Side-chain edits to a minibinder for a DUF3231 family protein

The target is a DUF3231 family protein from Bacillaceae, possibly a single domain of it: MPESPRLSSSEIGILWMTYQQKTMVLMMLEYFIEKADDEEAKKIMTEVQVQIQPYIQKIEELFKAENIAVPIGFTKEDVNKEVPKLYDNGFDIMLLRMLKEISMGMHTLNITMTYRADITMMFRELTQNTQKFYDDCTQYLLEKGLLPRSPYVATQKPVEHVKGTNYLGVQFERKAGTEYS

The starting design is a 67-residue minibinder: MTDADDLKELLEEFEESREDFDEEFDEFIESYDEEDKKEMREQKERFDASQDEITDAMKDMIEALEQ

The predicted pose of the binder on its target:
């Protein structure tokens, strides 16, 4: 019998939250991939989708092995609504980038609540993968000219104004002109 | 205005899923003692705050698209 200790309540809680988050992201990706016209954006979103799926399955297996109820996650009824086609203006990748920014922080914090080596490693892997996909989204938006920022020539490594209420505020100037019109 | 309409629909789906999850989570933790419930509720509060940031960003994007 392997000597993995049982999941602590701390670990169960962060696995529950992670499961809900990943099923929500998976649903969002299903909508955006189906409507994406840009092959590069579709490739990024598909790679994220493929990366997420094994972790959802791992959490389900962990809970079943310990007779813990698996949360429903995102349901079939949530997917049944018809969604209009999105315009190909980089909106899908901008939203995905913001989601990866936020989840990077959550996955890193979750590491501090783990006791089992396999759970610690899961959140380390999720952190690393999330950082990679954030970088992919950033590079995509830079290449398309869709990331709102000052030209490098204007200032050198500026200290950014920190928007205390929103990660998106660091990368997205709230009152600057937008690319969405 | 299709992009704004799409984002509004997605926001509704996220908010509906959050409400369902809130109920499911409350039922789930009832089997735990009060010390464990307190910790799991604190985890949920941080999760909710992170989800609020996502939905706030979506609302800002909707507003920008409607300009």
């Amino acid at each position: 019998m392997p000597e993995s200790p049982r999941l602590s309540s701390s670990e169960i809680g962060i696995l529950w939250m992670t499961y809900q988050q990943k099923t929500m992201v998976l649903m969002m990706l299903e909508y955006f991939i189906e409507k994406a016209d840009d092959e590069e954006a579709k490739k990024i979103m598909t790679e994220v989708q493929v990366q997420i799926q094994p972790y959802i399955q791992k959490i389900e297996e962990l809970f079943k092995a310990e007779n813990i109820a698996v949360p429903i996650g995102f349901t079939k009824e949530d997917v049944n609504k018809e969604v209009p086609k999105l315009y190909d203006n980089g909106f899908d990748i901008m939203l995905l980038r913001m989601l990866k920014e936020i989840s990077m922080g959550m996955h890193t914090l979750n590491i501090t609540m783990t006791y089992r080596a396999d759970i610690t490693m899961m959140f380390r892997e999720l952190t690393q993968n999330t950082q990679k996909f954030y970088d992919d989204c950033t590079q995509y938006l830079l290449e398309k000219g869709l990331l709102p920022r000052s030209p490098y020539v204007a200032t050198q490594k500026p200290v950014e104004h920190v928007k205390g209420t929103n990660y998106l505020g660091v990368q997205f100037e709230r009152k600057a002109g937008t690319e969405y019109s | 205005m299709t992009d704004a309409d799409d984002l509004k629909e997605l926001l509704e789906e996220f908010e509906e899923s959050r409400e369902d999850f809130d109920e499911e989570f409350d039922e789930f933790i009832e089997s735990y003692d009060e010390e464990d419930k307190k910790e799991m509720r604190e985890q949920k509060e941080r999760f909710d705050a992170s989800q609020d940031e996502i939905t706030d960003a979506m609302k800002d994007m909707i507003e920008a698209l409607e300009q």

Structures and binding effects here are predictions drawn from modelled interfaces, not measurements.

The binder lays two helices against a largely helical, methionine-rich surface. Its first helix runs from target Leu86 and Tyr87, past Phe32 and Met24, to Trp16 and Ile12. Its second returns from target Ser9 and Ser10, past Met17, to Ile102, Met98 and Phe91. This design is the current lead at the outset.

Trial 1 changes Phe25 to Val and Lys44 to Ala. The bottom line is far poorer predicted binding, and both edits are dropped. In the current lead, Phe25 rests on target Trp16 and Met17, and Lys44 also lies against Met17. The variant cannot be placed reliably, so its contacts are unknown. Shortening both side chains may uncover this patch, but their effects cannot be separated.

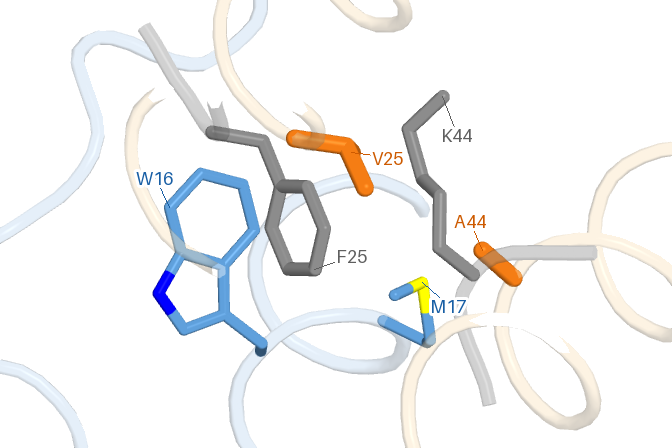
Phe25 to Val and Lys44 to Ala near target Trp16 and Met17, with old side chains gray, new ones orange and target residues blue. Only one of the repeated predictions is pictured each time, with dashes for its possible hydrogen bonds; the description keeps to bonds found in a majority of the models.

Trial 2 changes Glu13 to Lys. Computed against the current lead, the outcome is positive for binding, and the edit is kept. Glu13, on the first helix, only grazes target Met27 and Asp78, whereas the lysine settles against Met27. Removing a negative charge near Asp78 plausibly helps too. Elsewhere, binder Met61 gains target Met94 and Leu95, while binder Leu10 loses target Tyr31.

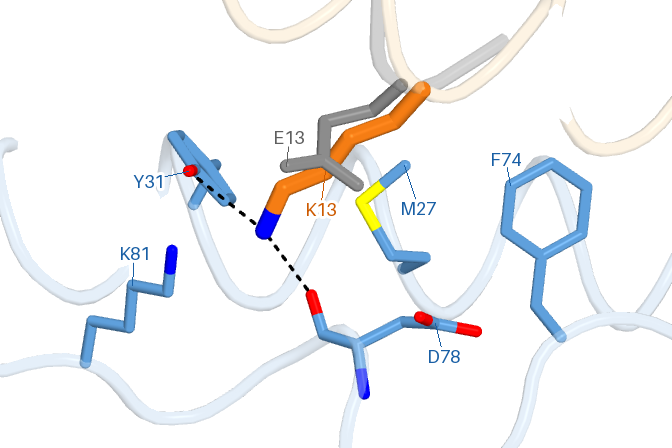
Glu13 to Lys, with target Met27, Tyr31, Phe74 and Asp78.

Trial 3 changes Phe28 to Leu and Met58 to Leu. Carrying both, the binder is predicted to hold the target about as well as the current lead, which stays. Phe28 spans target Ile12, Trp16, Ile68 and Ala69, while leucine retains only Trp16. On the second helix, Leu58 skims the target Leu95 that methionine lay against. The lost packing seems to cost little.

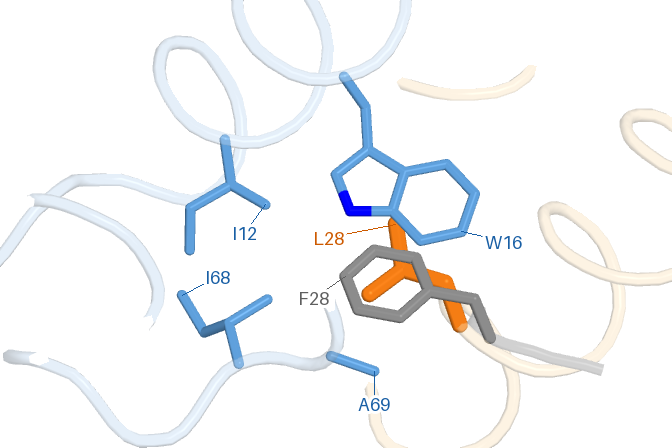
Phe28 to Leu, with target Ile12, Trp16, Ile68 and Ala69.

Trial 4 changes Leu7 to Met and Ser17 to Gly, both on the first helix. The net result is improved predicted binding, and the pair joins Lys13 in the current lead. Met7, like the leucine, just brushes target Leu95. Glycine gives up the serine's hydrogen bond to target Gln20 and most of its contact with Phe74. Across the interface, binder Gln51 gains a hydrogen bond to target Gln21, and binder Ile54 gains target Met98. The helices may seat differently, but neither edit can be credited alone.

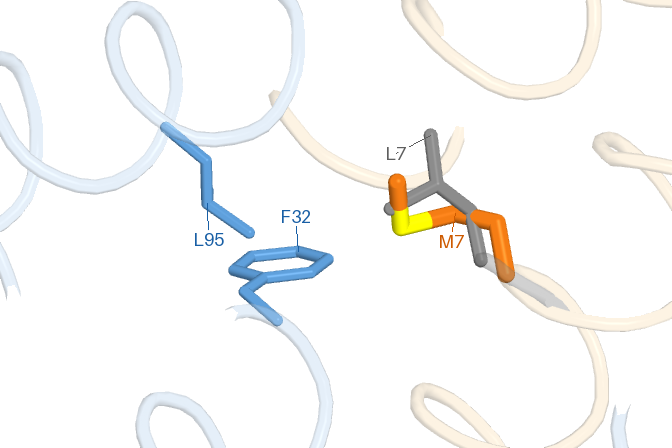
Leu7 to Met, with target Phe32 and Leu95.

Trial 5 changes Glu24 to Leu and Phe47 to Trp. The computed effect on binding is negative, so the current lead stands. Leu24 still meets target Trp16 and Ile72 but cannot make the glutamate's hydrogen bond to the Ile72 backbone. On the second helix, Trp47 keeps the phenylalanine's contacts with target Met17 and Gln20, and now hydrogen-bonds to Gln21. Either the lost backbone bond or the bulkier ring could be responsible.

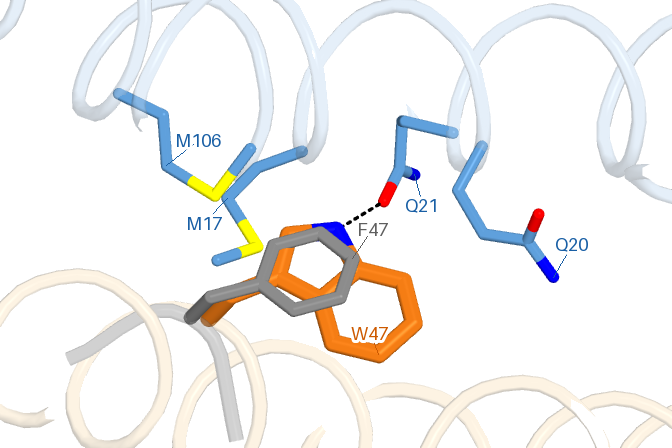
Phe47 to Trp, with target Met17, Gln20, Gln21 and Met106.

Trial 6 changes Leu10 to Arg. With this edit, the modelled interaction is far weaker than the current lead's, and it is set aside. Leucine sits on target Phe32, whereas arginine moves to Tyr31. On the other helix, binder Ser50, Gln51 and Ile54 lose their contacts with target Met106, Gln21 and Met98, respectively. A long, charged side chain probably fits this hydrophobic spot poorly enough to unsettle the wider interface.

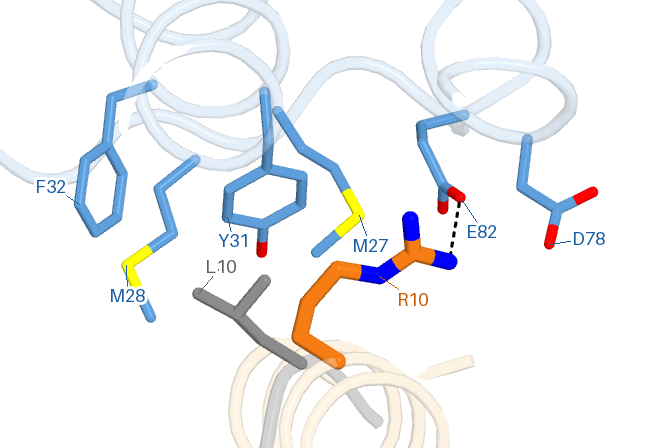
Leu10 to Arg, with target Met28, Tyr31, Phe32 and Asp78.

Trial 7 changes Phe25 to Leu. Predicted binding comes out much poorer, and Phe25 stays. Leucine reaches the same target Trp16 and Met17, although binder Gln51 and Ile54 lose their holds on target Gln21 and Met98. The local partners do not explain the drop. A broad aromatic face may suit the tryptophan and methionine better than a smaller branched chain, which would also fit the earlier valine variant.

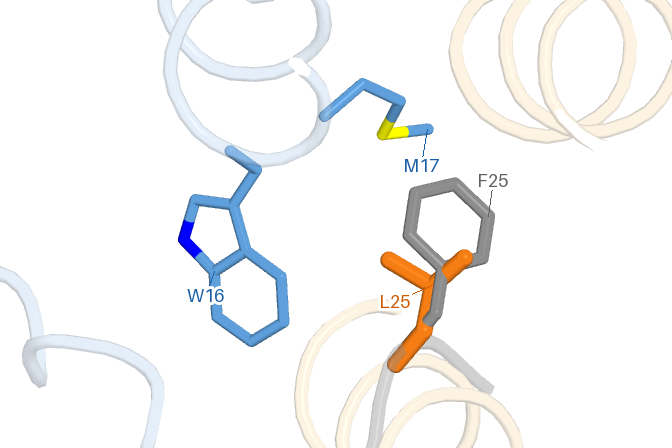
Phe25 to Leu, with target Trp16 and Met17.

Trial 8 changes Lys13 to Arg and Glu24 to Ala. Against the current lead, the calculation is negative for binding, and neither is retained. Lys13 lies against target Asp78; arginine forms a salt bridge with it, touches Met27 and hydrogen-bonds to the Thr75 backbone. Ala24 keeps target Trp16 but loses Ile72, including the backbone bond, and binder Ile54 loses target Ile102. Both variants lacking Glu24 fare worse, suggesting that its bond matters, though each carries a second edit.

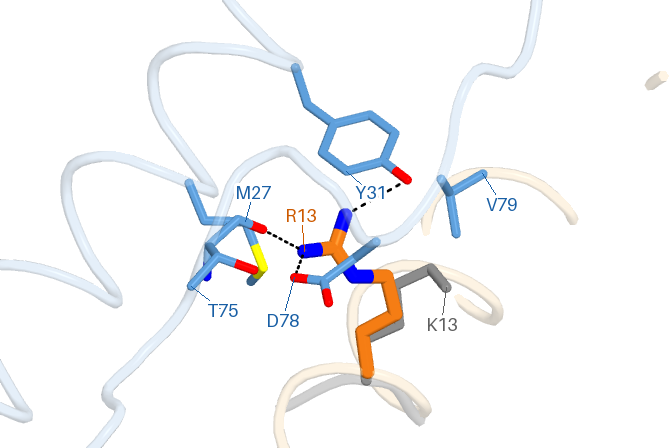
Lys13 to Arg, with target Met27, Thr75 and Asp78.

Trial 9 changes Lys44 to Arg. The resulting binder is expected to bind more weakly than the current lead, so lysine remains. Both residues are positive and lie against target Met17, but with arginine, binder Gln51 again loses target Gln21 and binder Ile54 loses target Met98. Arginine's wider tip may shift the second helix, although the contact at position 44 shows no clear cause.

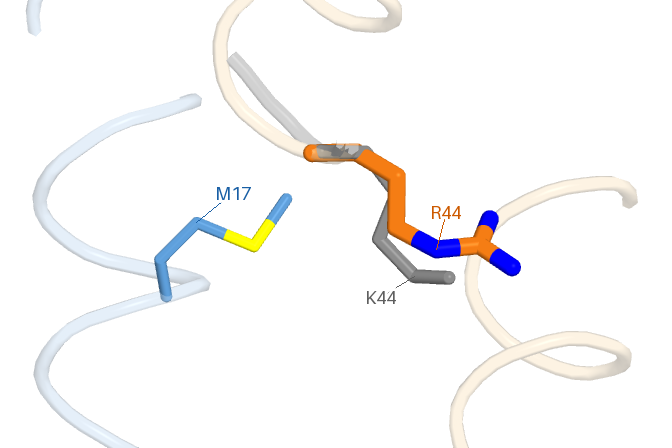
Lys44 to Arg, with target Met17.

Trial 10 changes Met1 to Gln and Gln43 to Leu. On balance, predicted binding is about the same, and the pair is not adopted. Met1 has no lasting contact, and Gln1 only grazes target Pro84. Leu43 loses the glutamine's hydrogen bond to the backbone of target Ser10 but nestles against that residue while keeping Gly13, Ile14 and Met113. Nonpolar packing may make up for the bond.

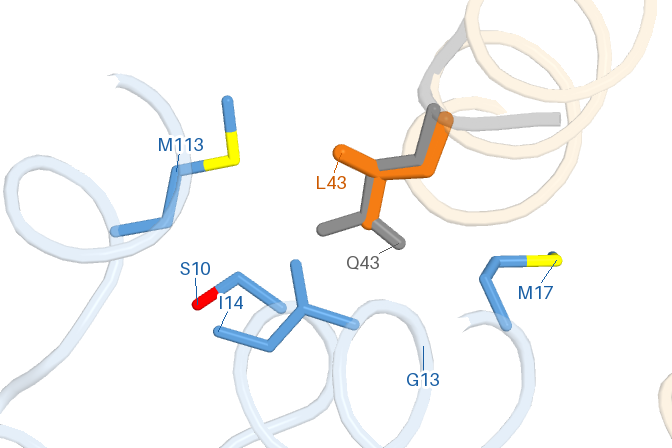
Gln43 to Leu, with target Ser10, Gly13, Ile14 and Met113.

Trial 11 changes Tyr32 to Phe and Glu39 to Lys. The computed outcome is flat for binding, leaving the current lead in place. In the connecting loop, Phe32 keeps the tyrosine's contact with target Ser9 and adds Ile12. Lys39 gives up the glutamate's hydrogen bond to target Ser10 and finds no regular partner. These changes may cancel, or both may be minor.

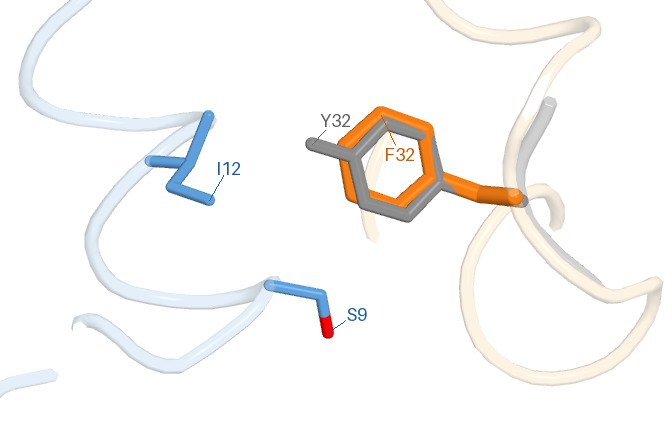
Tyr32 to Phe, with target Ser9 and Ile12.

Trial 12 changes Phe28 to Leu and Ile54 to Val. Carrying these, the binder roughly matches the current lead in predicted strength and does not replace it. Leu28 keeps target Trp16 and Ala69 but loses Ile12 and Ile68. Ile54 touches target Met98, Leu99 and Ile102, while valine holds only Leu99, apparently enough here. Binder Gln51 also loses its bond to target Gln21, so that loss alone is unlikely to explain the earlier declines.

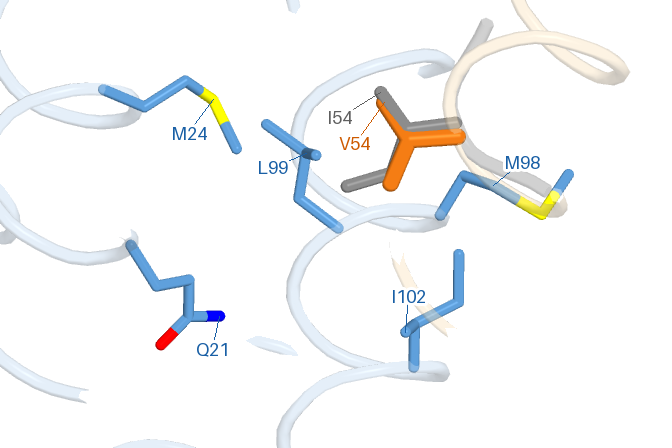
Ile54 to Val, with target Met98, Leu99 and Ile102.

Trial 13 changes Phe28 to Leu alone. The upshot is essentially unchanged predicted binding, and Phe28 stays. Leucine again holds target Trp16 and Ala69 without reaching Ile12 or Ile68. Binder Phe25 slips off target Trp16, while binder Asp3 gains a hydrogen bond to target Asn89. Position 28, near the end of the helix, seems not to need a ring.

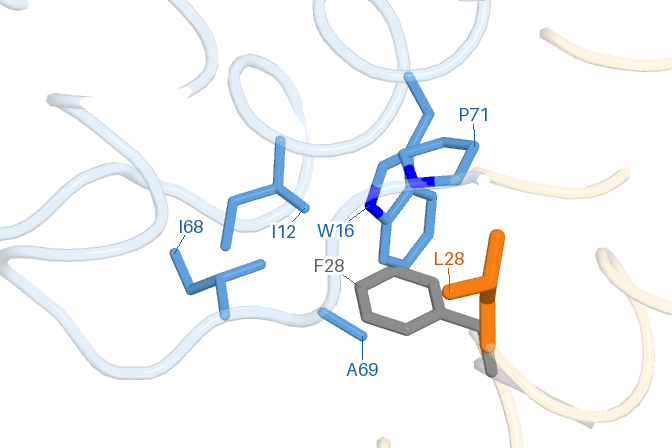
Phe28 to Leu, with target Ile12, Trp16, Ile68 and Ala69.

Trial 14 changes Asp3 to Tyr. Computed binding is level with the current lead, and the edit is not kept. Both side chains rest on target Leu86, and the ring finds no further partner. The start of the first helix may be too peripheral for extra bulk to pay.

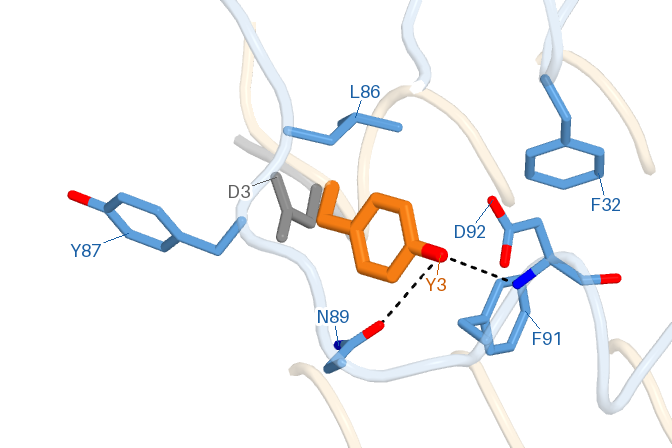
Asp3 to Tyr, with target Leu86, Tyr87 and Asn89.

Trial 15 changes Ile54 to Ser. This binder is predicted to interact far more weakly than the current lead, and Ile54 remains. Serine loses target Met98 and scarcely reaches Leu99 and Ile102. Binder Phe47 loses target Gln20, and binder Gln51 trades its bond to target Gln21 for contact with Met24. Since valine is tolerated, the likely problem is a small polar group leaving a hydrophobic patch uncovered.

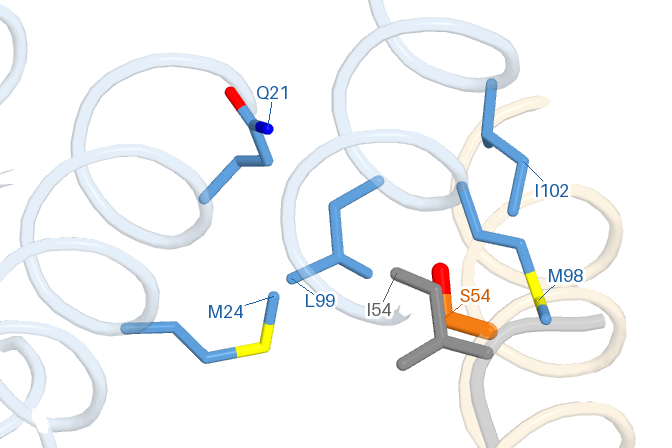
Ile54 to Ser, with target Met98, Leu99 and Ile102.

Trial 16 changes Asp56 to Pro. Overall, predicted binding is little affected, and the current lead holds. Asp56 has no lasting target contact, and proline merely brushes target Asn166. Proline usually disrupts a helix, so this result should not be read as evidence that the fold is unharmed.

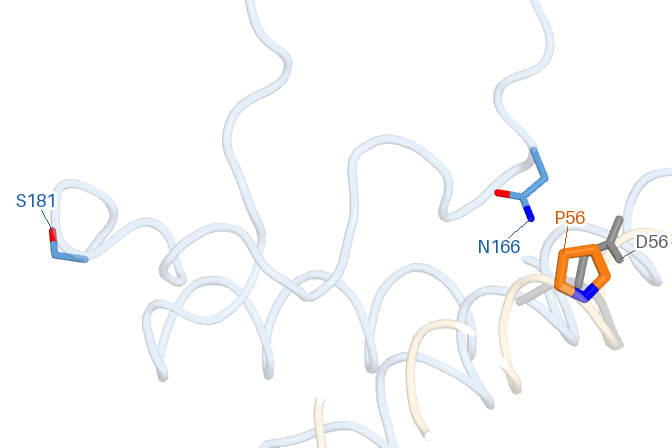
Asp56 to Pro, with target Asn166 and Ser181.

Trial 17 changes Glu9 to Leu. The computed comparison is flat for binding, and the edit is left out. Glu9 skims target Asn80, and leucine skims Asn80 and Val83. It probably buries too little surface to matter.

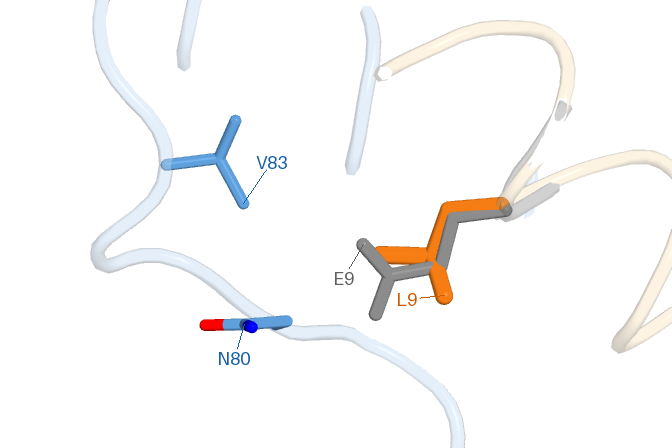
Glu9 to Leu, with target Asn80 and Val83.

The best design overall comes from trial 4 and carries Leu7 to Met, Glu13 to Lys and Ser17 to Gly. Its interface is modelled with confidence, and its predicted binding is far better than the starting design's.

Its sequence is: MTDADDMKELLEKFEEGREDFDEEFDEFIESYDEEDKKEMREQKERFDASQDEITDAMKDMIEALEQ

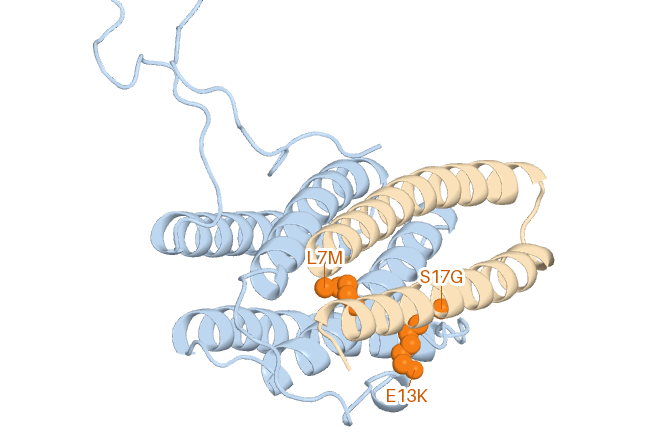
The final complex, with the target pale blue, the binder pale orange and side chains that differ from the start as orange spheres.

The predictions favor hydrophobic anchors on both binder helices: Leu10 against target Phe32, aromatic Phe25 over target Trp16 and Met17, and isoleucine or valine at position 54 by target Leu99. Binder Phe21 and Phe47 also cover target Met17 and Gln20, though neither is tested alone. Among polar residues, the predictions favor lysine over glutamate at binder position 13, near target Asp78, and lysine over arginine at 44. More tentatively, they favor keeping Glu24 bonded to the target's Ile72 backbone. Binder Met7 and Gly17 are supported only as a pair.

Binder positions 3, 9 and 28 appear permissive, and extra hydrophobic bulk at 3 or 9 brings no predicted gain. The changes to avoid most are a charged arginine at 10, a smaller aliphatic side chain at 25 and a small polar one at 54.